# Nanobody design against a Vibrio ishigakensis serine-threonine protein phosphatase

Target phosphatase sequence: MKRLLLMMPLLMSCVATGSSQLEDIAELRWEKRVFVIHSGEPKDVIALLKQNSYEIDDRHITWFVISDGQLQSNHVGEISSSFTRTALNDYFDSDYGVVLIGKDGGIKHRQNELELNTLFNKIDAMPMRRSEMRSREI

Starting nanobody (numbered sequentially along the chain): QVQLQESGGGLVQAGGSLRLSCVASGRIPDNAALVWFRQAPGKERKFVAAIELTTIKYAESVKGRFTISRDNAKNTVHLQMNSLKPEDTAVYYCHSILTSSDPEYWGKGTQVTVSS

This is the structural model for those sequences.
């Protein structure tokens, strides 16, 4: 399913309406890899993500955990009130699950429950990730 | 196999302009995403601008100053960089994704240095 948000700039307000809020995962394209997680046990999921924040940050991952319509994230900045519904509609059919989205915006992997090492291994095999690691020359 | 070659970098004073070009050795499909990234010394590679068909995206730090454009007849993407700042100093890389299953392509980069 494709989200086409046709922004009708209604005459150049001096204030950039909505430009500071994250409205859609597509806005992270080329900048971040994304975990989108729909979970009935968000506490355990979030604890695991926070325990691995170093590895998550190293891979430029922004994560979103959705449970009962509530959203938690490591995103820095404002998140629009419509974000959660849009993410659920775009990536889930009412089932729980985990979706890995690459920097190119494509879905790269799905899981029923979060298995973090599998996601890291998928990311590390991606050509853009290998290019990033080579450019560090460690 | 596609090879990407960047050009147009150099030394410029703050407030100045540069135009980068990236030429592909093979044909780039019209629907391929063409992306500029940059890497400052000691920093990670960062997104700058992308064009895919008619859809264009810029990093916030360059909006209003940089313009990406594409010439399909010449297999070329351009980055017009205006109102340059010392923070724009970096190696600029051209990048293309041709299909979901094919390897990504990267150029070797072109150095841009903005003096204050």
């Amino acid at each position: 399913m494709k989200r086409l948000l046709l922004m009708m700039p209604l005459l150049m307000s001096c204030v950039a309406t909505g430009s500071s809020q994250l409205e859609d995962i597509a806005e992270l394209r080329w900048e971040k890899r994304v975990f989108v997680i729909h979970s009935g046990e968000p506490k355990d999921v979030i604890a695991l993500l926070k325990q691995n924040s170093y590895e998550i940050d190293d891979r430029h991952i922004t994560w979103f955990v959705i449970s009962d319509g509530q959203l938690q994230s490591n995103h820095v900045g404002e998140i629009s009130s419509s974000f959660t519904r849009t993410a659920l509609n775009d990536y889930f059919d009412s089932d729980y699950g985990v979706v890995l989205i690459g920097k190119d915006g494509g879905i790269k992997h799905r899981q029923n429950e979060l298995e973090l090492n599998t996601l890291f291994n998928k990311i590390d095999a991606m050509p853009m990730r290998r290019s990033e690691m080579r450019s560090r020359e460690i | 196999q596609v090879q990407l070659q960047e050009s147009g970098g150099g030394l410029v004073q703050a407030g100045g302009s540069l135009r980068l070009s990236c030429v592909a050795s093979g044909r780039i499909p019209d629907n391929a995403a063409l992306v500029w990234f940059r890497q400052a010394p000691g920093k990670e590679r960062k997104f700058v601008a992308a064009i895919e068909l008619t859809t264009i995206k810029y990093a916030e730090s360059v909006k209003g100053r940089f313009t990406i454009s594409r010439d399909n007849a010449k297999n070329t993407v351009h980055l017009q960089m205006n109102s340059l700042k010392p923070e724009d100093t970096a190696v600029y890389y051209c990048h293309s994704i041709l299909t979901s299953s094919d390897p990504e392509y990267w150029g070797k980069g072109t150095q841009v240095t903005v003096s204050s």

All structures and binding outcomes here were computed, and none was measured in an experiment.

## CDR1 and CDR2 near the target's Arg29 and Trp30

In this binder, A33V with E52R was predicted to reduce binding sharply. Ala33 in CDR1 had rested against the target's Trp30, and Glu52 in CDR2 had formed a salt bridge with its Arg29. The mutant had no reliable pose. Arginine facing arginine was a plausible cause, though the extra bulk of valine may also have mattered.

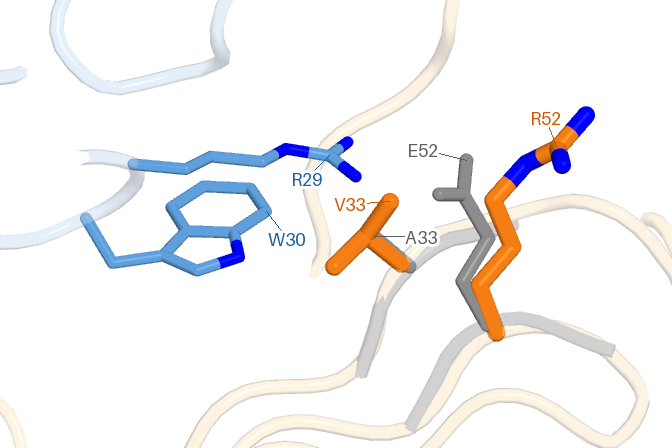
A33V and E52R overlaid on the earlier design's pose by the target's Arg29 and Trp30, with old side chains gray, new ones orange and target residues blue. In every panel, a dashed line is a polar contact in that particular model; the discussion ignores those that don't recur across predictions.

L34M with S101T left the nanobody an about equally good predicted binder. Neither position, in CDR1 and CDR3 respectively, kept steady contact with the target before or after. The starting design remained the current lead.

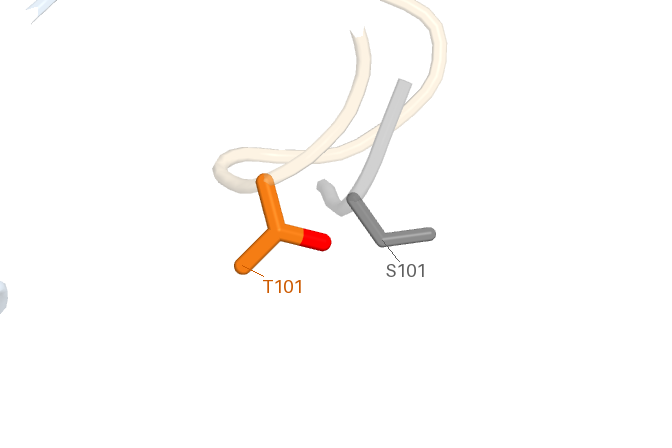
S101T, with no target residue close enough to draw.

With A59G, the modelled binder held the target about as firmly. This CDR2 position only grazed the target's Glu31 as either residue, so its methyl group probably contributed little. The change was not kept.

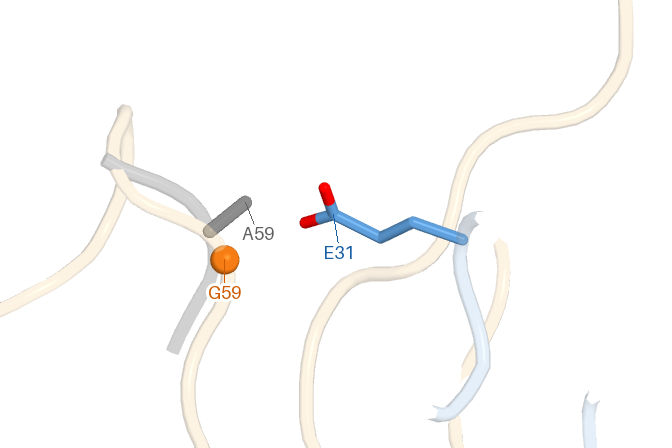
A59G beside the target's Glu31.

K57Y was predicted to weaken binding greatly. Lys57 in CDR2 had lain against the target's Glu27 and hydrogen-bonded to the backbone of its Glu27 and Arg29. Tyrosine gave no dependable pose, perhaps because a rigid ring could not replace a flexible chain whose charged tip suits backbone carbonyls.

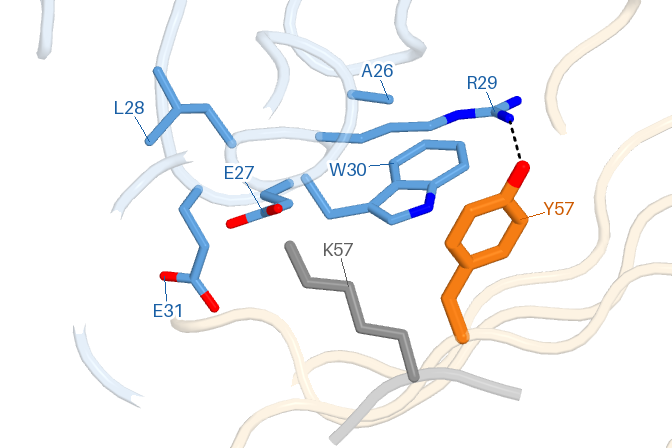
K57Y beside target residues Ala26 through Glu31.

K57H made for a weaker predicted binder. His57 leaned on the target's Trp30, and the binder's Trp106 gained contact with the target's Ser131, but the backbone hydrogen bonds were gone. Both replacements suggested that lysine's reach and charge mattered, so Lys57 stayed.

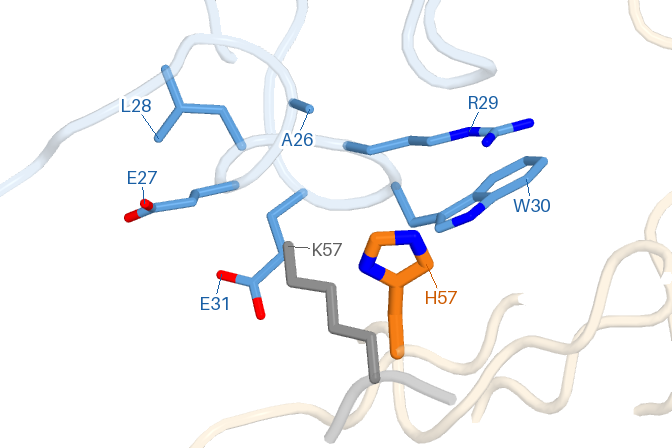
K57H beside target residues Ala26 through Glu31.

With A33H, the binder held the target less firmly in the prediction. Histidine kept alanine's contact with the target's Trp30 and added packing and a hydrogen bond with its Arg29. Those gains did not explain the decline, though the ring may have crowded a tight space.

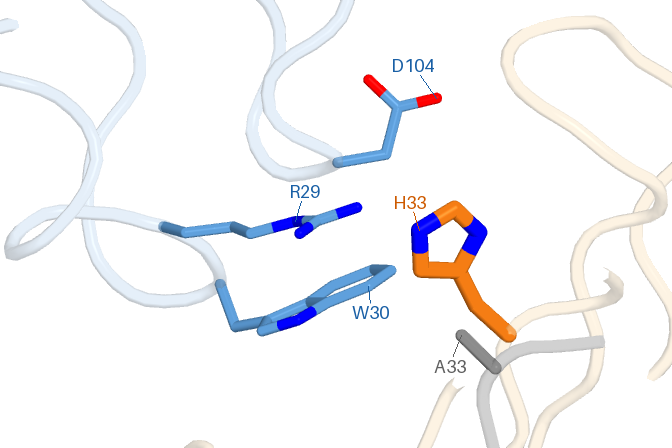
A33H among the target's Arg29, Trp30 and Asp104.

A33T also reduced predicted binding. Threonine still met the target's Trp30, as the binder's Lys57 now did too, and the binder's Trp106 gained packing and a hydrogen bond with the target's Ser131. Again, added contacts brought no benefit, suggesting that position 33 had little room beyond a methyl group.

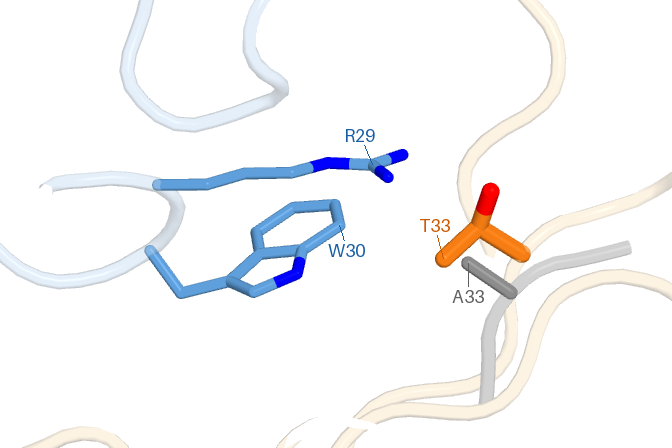
A33T beside the target's Arg29 and Trp30.

E52W left the nanobody a much weaker predicted binder. It removed the acid that had paired with the target's Arg29, and no convincing pose emerged. Together with the E52R mutant, this pointed to a need for negative charge here, although both replacements were also larger.

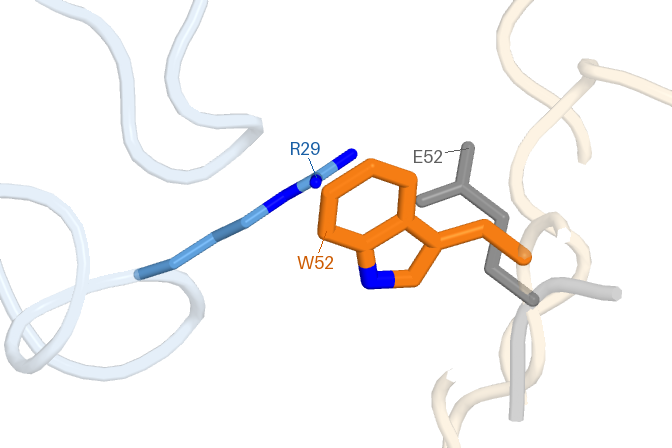
E52W beside the target's Arg29.

## CDR3 and its neighbors near the target's Trp30 and Pro127

With V35S and I97V, the modelled binder held the target far less firmly. Val35 in CDR1 and Ile97 in CDR3 had both pressed against the target's Trp30, and the mutant could not be placed reliably. Shrinking both probably stripped nonpolar surface from around the indole ring, but their separate effects were unknown.

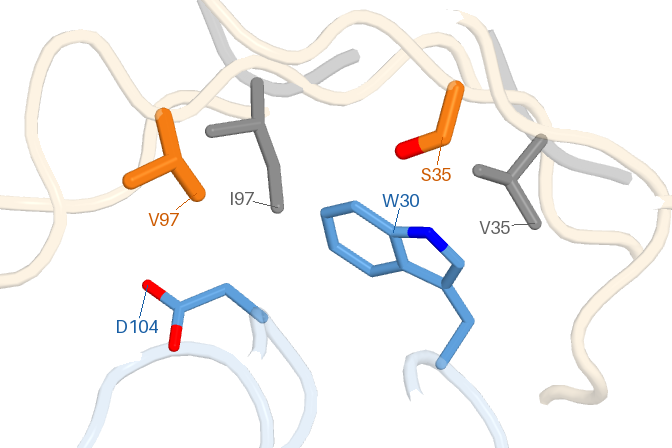
V35S and I97V near the target's Trp30 and Asp104.

In this binder, A59D with E104R cut predicted binding severely. The binder's Glu104 in CDR3 had touched the target's Pro127 and hydrogen-bonded to the backbone of its Met128, while Ala59 had only brushed the target's Glu31. No trustworthy pose remained. Reversing the charge at 104 or placing an acid near Glu31 could each have been responsible, and the starting design was still the current lead.

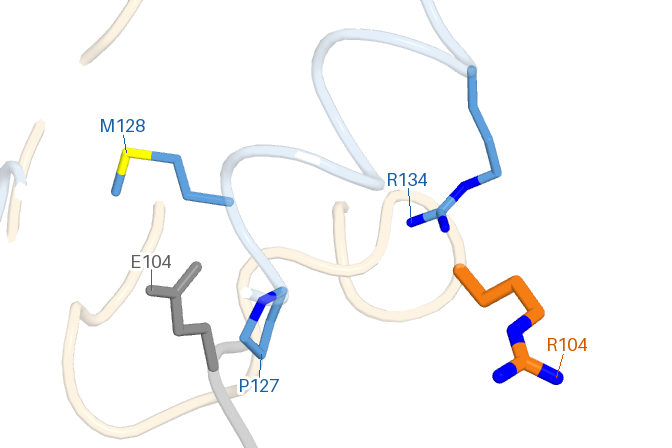
E104R overlaid on the earlier design's pose, near the target's Pro127, Met128 and Arg134.

I56T with I97H produced a much stronger predicted binder. Position 56 in CDR2 had no steady target contact either way. His97 kept isoleucine's contact with the target's Trp30 and added packing and a hydrogen bond with its Asp104. A polar ring able to serve both an aromatic and an acidic neighbor seemed the likelier cause, and both changes entered the current lead.

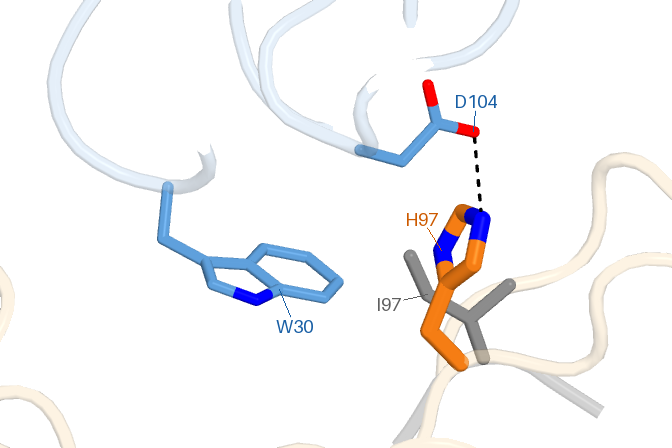
I97H with the target's Trp30 and Asp104.

With H97R and S101T, the binder held the target much less firmly in the prediction. Arg97 lost histidine's contacts with the target's Trp30 and Asp104 and lay against its Pro127 instead. Thr101 made no steady contact and had been tolerated in an earlier pair. The likelier problem was therefore arginine, perhaps too long for the site despite a charge that complements aspartate.

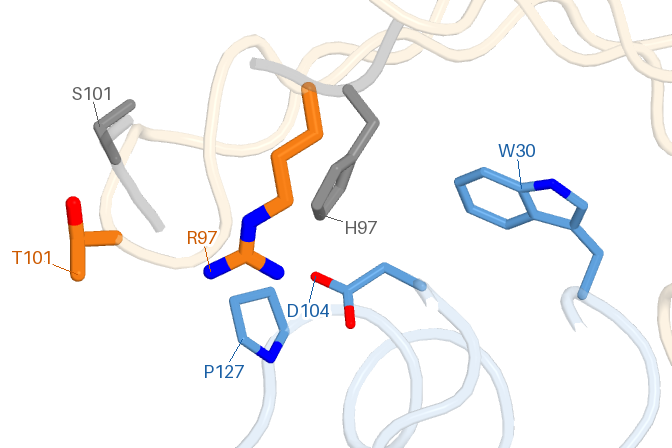
H97R and S101T, with the target's Trp30, Asp104 and Pro127.

## The loops near the target's Arg29 and Asp104

I28L with T55R was predicted to boost binding. Position 28 in CDR1 had no steady target contact before or after. Thr55 in CDR2 had none either, but Arg55 sat near the target's Arg29, a like-charge pairing that would normally be unfavorable. The contacts did not account for the gain, and both changes joined the current lead.

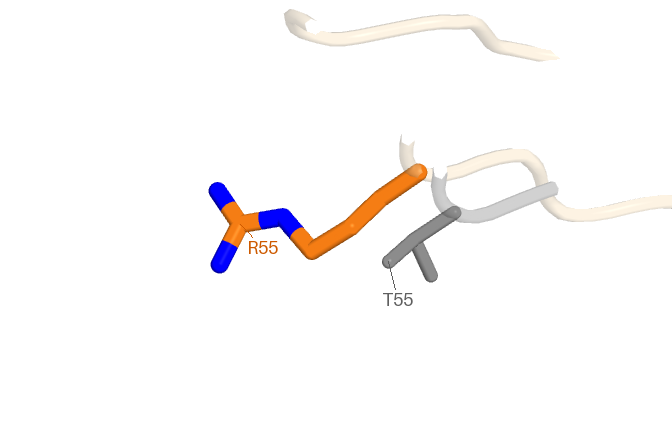
T55R, with no target residue close enough to draw.

H97N with T99H left the nanobody an about equally good predicted binder. Asn97 still met the target's Trp30 but lost the packing and hydrogen bond with its Asp104, which CDR3 position 99 only skimmed as either residue. The binder's Trp106 also lost contact with the target's Ser131. The hydrogen bond was apparently dispensable in this pair, so a compact polar side chain at 97 may have mattered more. Neither change was kept.

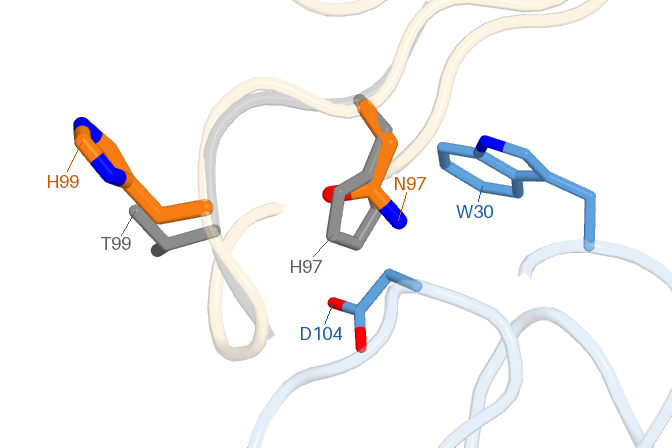
H97N and T99H near the target's Trp30 and Asp104.

With P103E, the modelled binder held the target more firmly. Neither proline nor glutamate made steady target contact, but nearby in CDR3, Thr99 now packed against the target's Asp104 and Asp102 formed a salt bridge with its Lys108. Removing proline may have let the loop settle differently. That seemingly outweighed the binder's Asp102 approaching the like-charged Asp104 and its Trp106 leaving the target's Ser131. This mutant became the current lead.

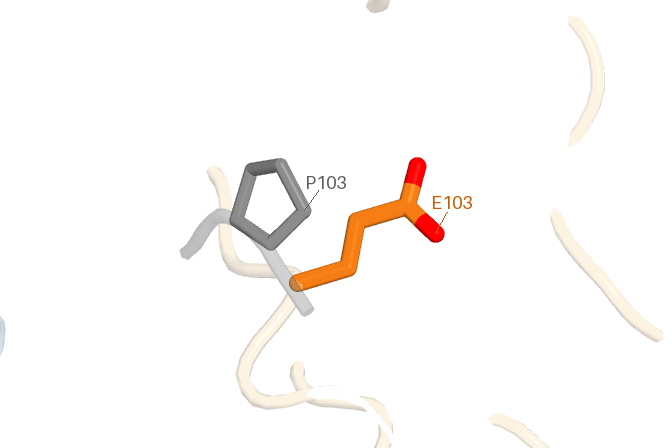
P103E, with no target residue close enough to draw.

## Side chains around the target's Trp30

In this binder, A33G was predicted to reduce binding sharply. Glycine lost alanine's contact with the target's Trp30, and the binder's Asp102 moved away from the target's Lys108 and Asp104, although framework Phe37 gained contact with the target's Met128. Since larger residues had also fared worse, a methyl group appeared to be the best fit.

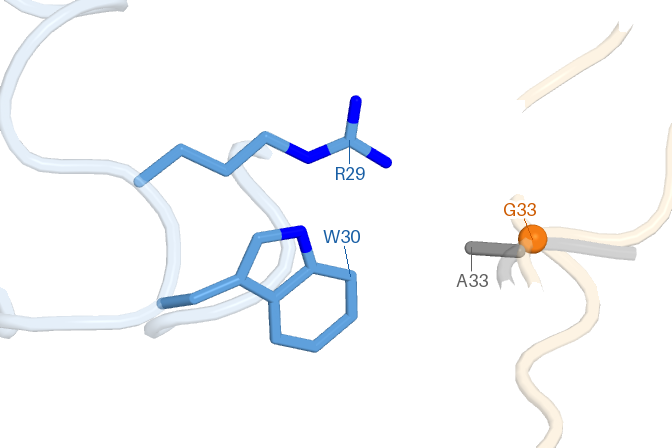
A33G beside the target's Arg29 and Trp30.

The reversion H97I left the nanobody a far weaker predicted binder. Isoleucine touched the target's Trp30 and Asp104 but could not hydrogen-bond to the acid. The binder's Lys57 also lost a salt bridge with the target's Glu31, while its Phe37 gained contact with the target's Met128. This single change supported histidine as the main source of the earlier gain, plausibly because a purely nonpolar residue suited Asp104 poorly.

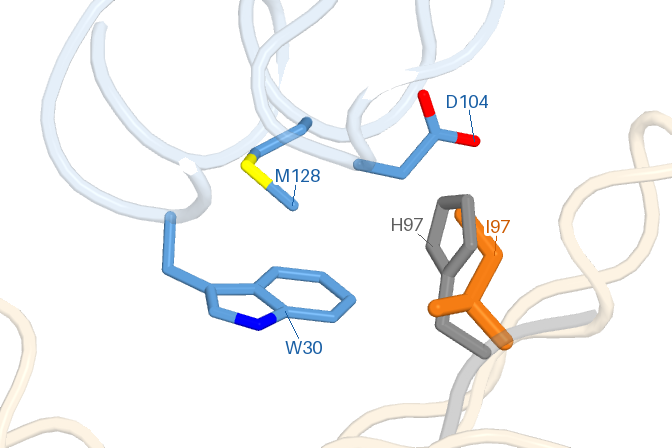
H97I among the target's Trp30, Asp104 and Met128.

With V35M, the binder held the target less firmly in the prediction. Methionine still lay against the target's Trp30, and the binder's Trp106 gained a hydrogen bond to the target's Ser131, but the salt bridge from the binder's Asp102 to the target's Lys108 disappeared. The longer side chain may have nudged CDR3 out of position, and Val35 stayed.

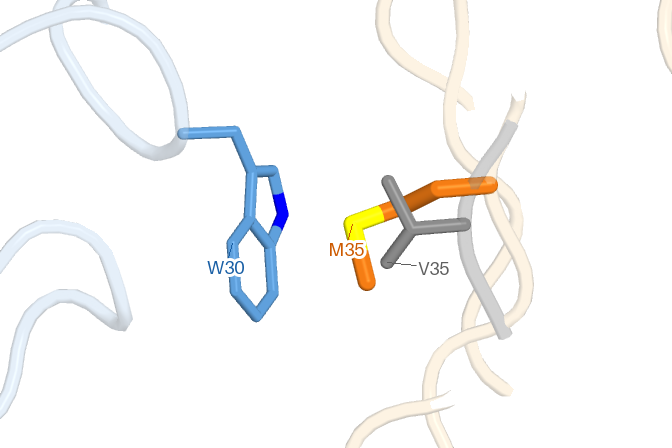
V35M beside the target's Trp30.

## The whole interface

The best design carried I28L, T55R, I56T, I97H and P103E. It had a confidently modelled interface and was predicted to bind far better than the starting nanobody.

Final sequence: QVQLQESGGGLVQAGGSLRLSCVASGRLPDNAALVWFRQAPGKERKFVAAIELTRTKYAESVKGRFTISRDNAKNTVHLQMNSLKPEDTAVYYCHSHLTSSDEEYWGKGTQVTVSS

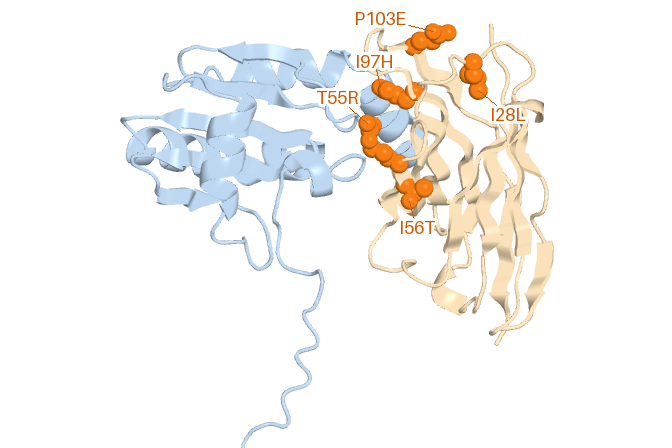
The final complex, with the target pale blue, the binder pale orange and side chains that differ from the start as orange spheres.

The predictions favored a close fit around the target's Trp30, supplied by the binder's Ala33, Val35, Phe47, Ala50 and His97. Position 33 did best as alanine and 35 as valine. Position 97, between the target's Trp30 and Asp104, favored a compact polar residue: histidine, or possibly asparagine, which was tested only alongside T99H.

Around that center, the models favored an acid at binder position 52 for the target's Arg29, and lysine at 57 for the target's Glu31 and nearby backbone. In CDR3, glutamate in place of Pro103 accompanied a salt bridge from Asp102 to the target's Lys108, while His95 and Glu104 met the target's Met128 and Pro127. Framework Gln39, Glu44 and Arg45 added polar contacts with the target's His60, Ser131, Ser135 and Arg136, but were never varied.

The predictions argued against enlarging or removing the side chain at binder position 33, lengthening 35, placing rings at 57, giving up the acid at 52, and using isoleucine or probably arginine at 97. Extra contacts were no guarantee of better predicted binding when they came with a change to these closely fitted positions.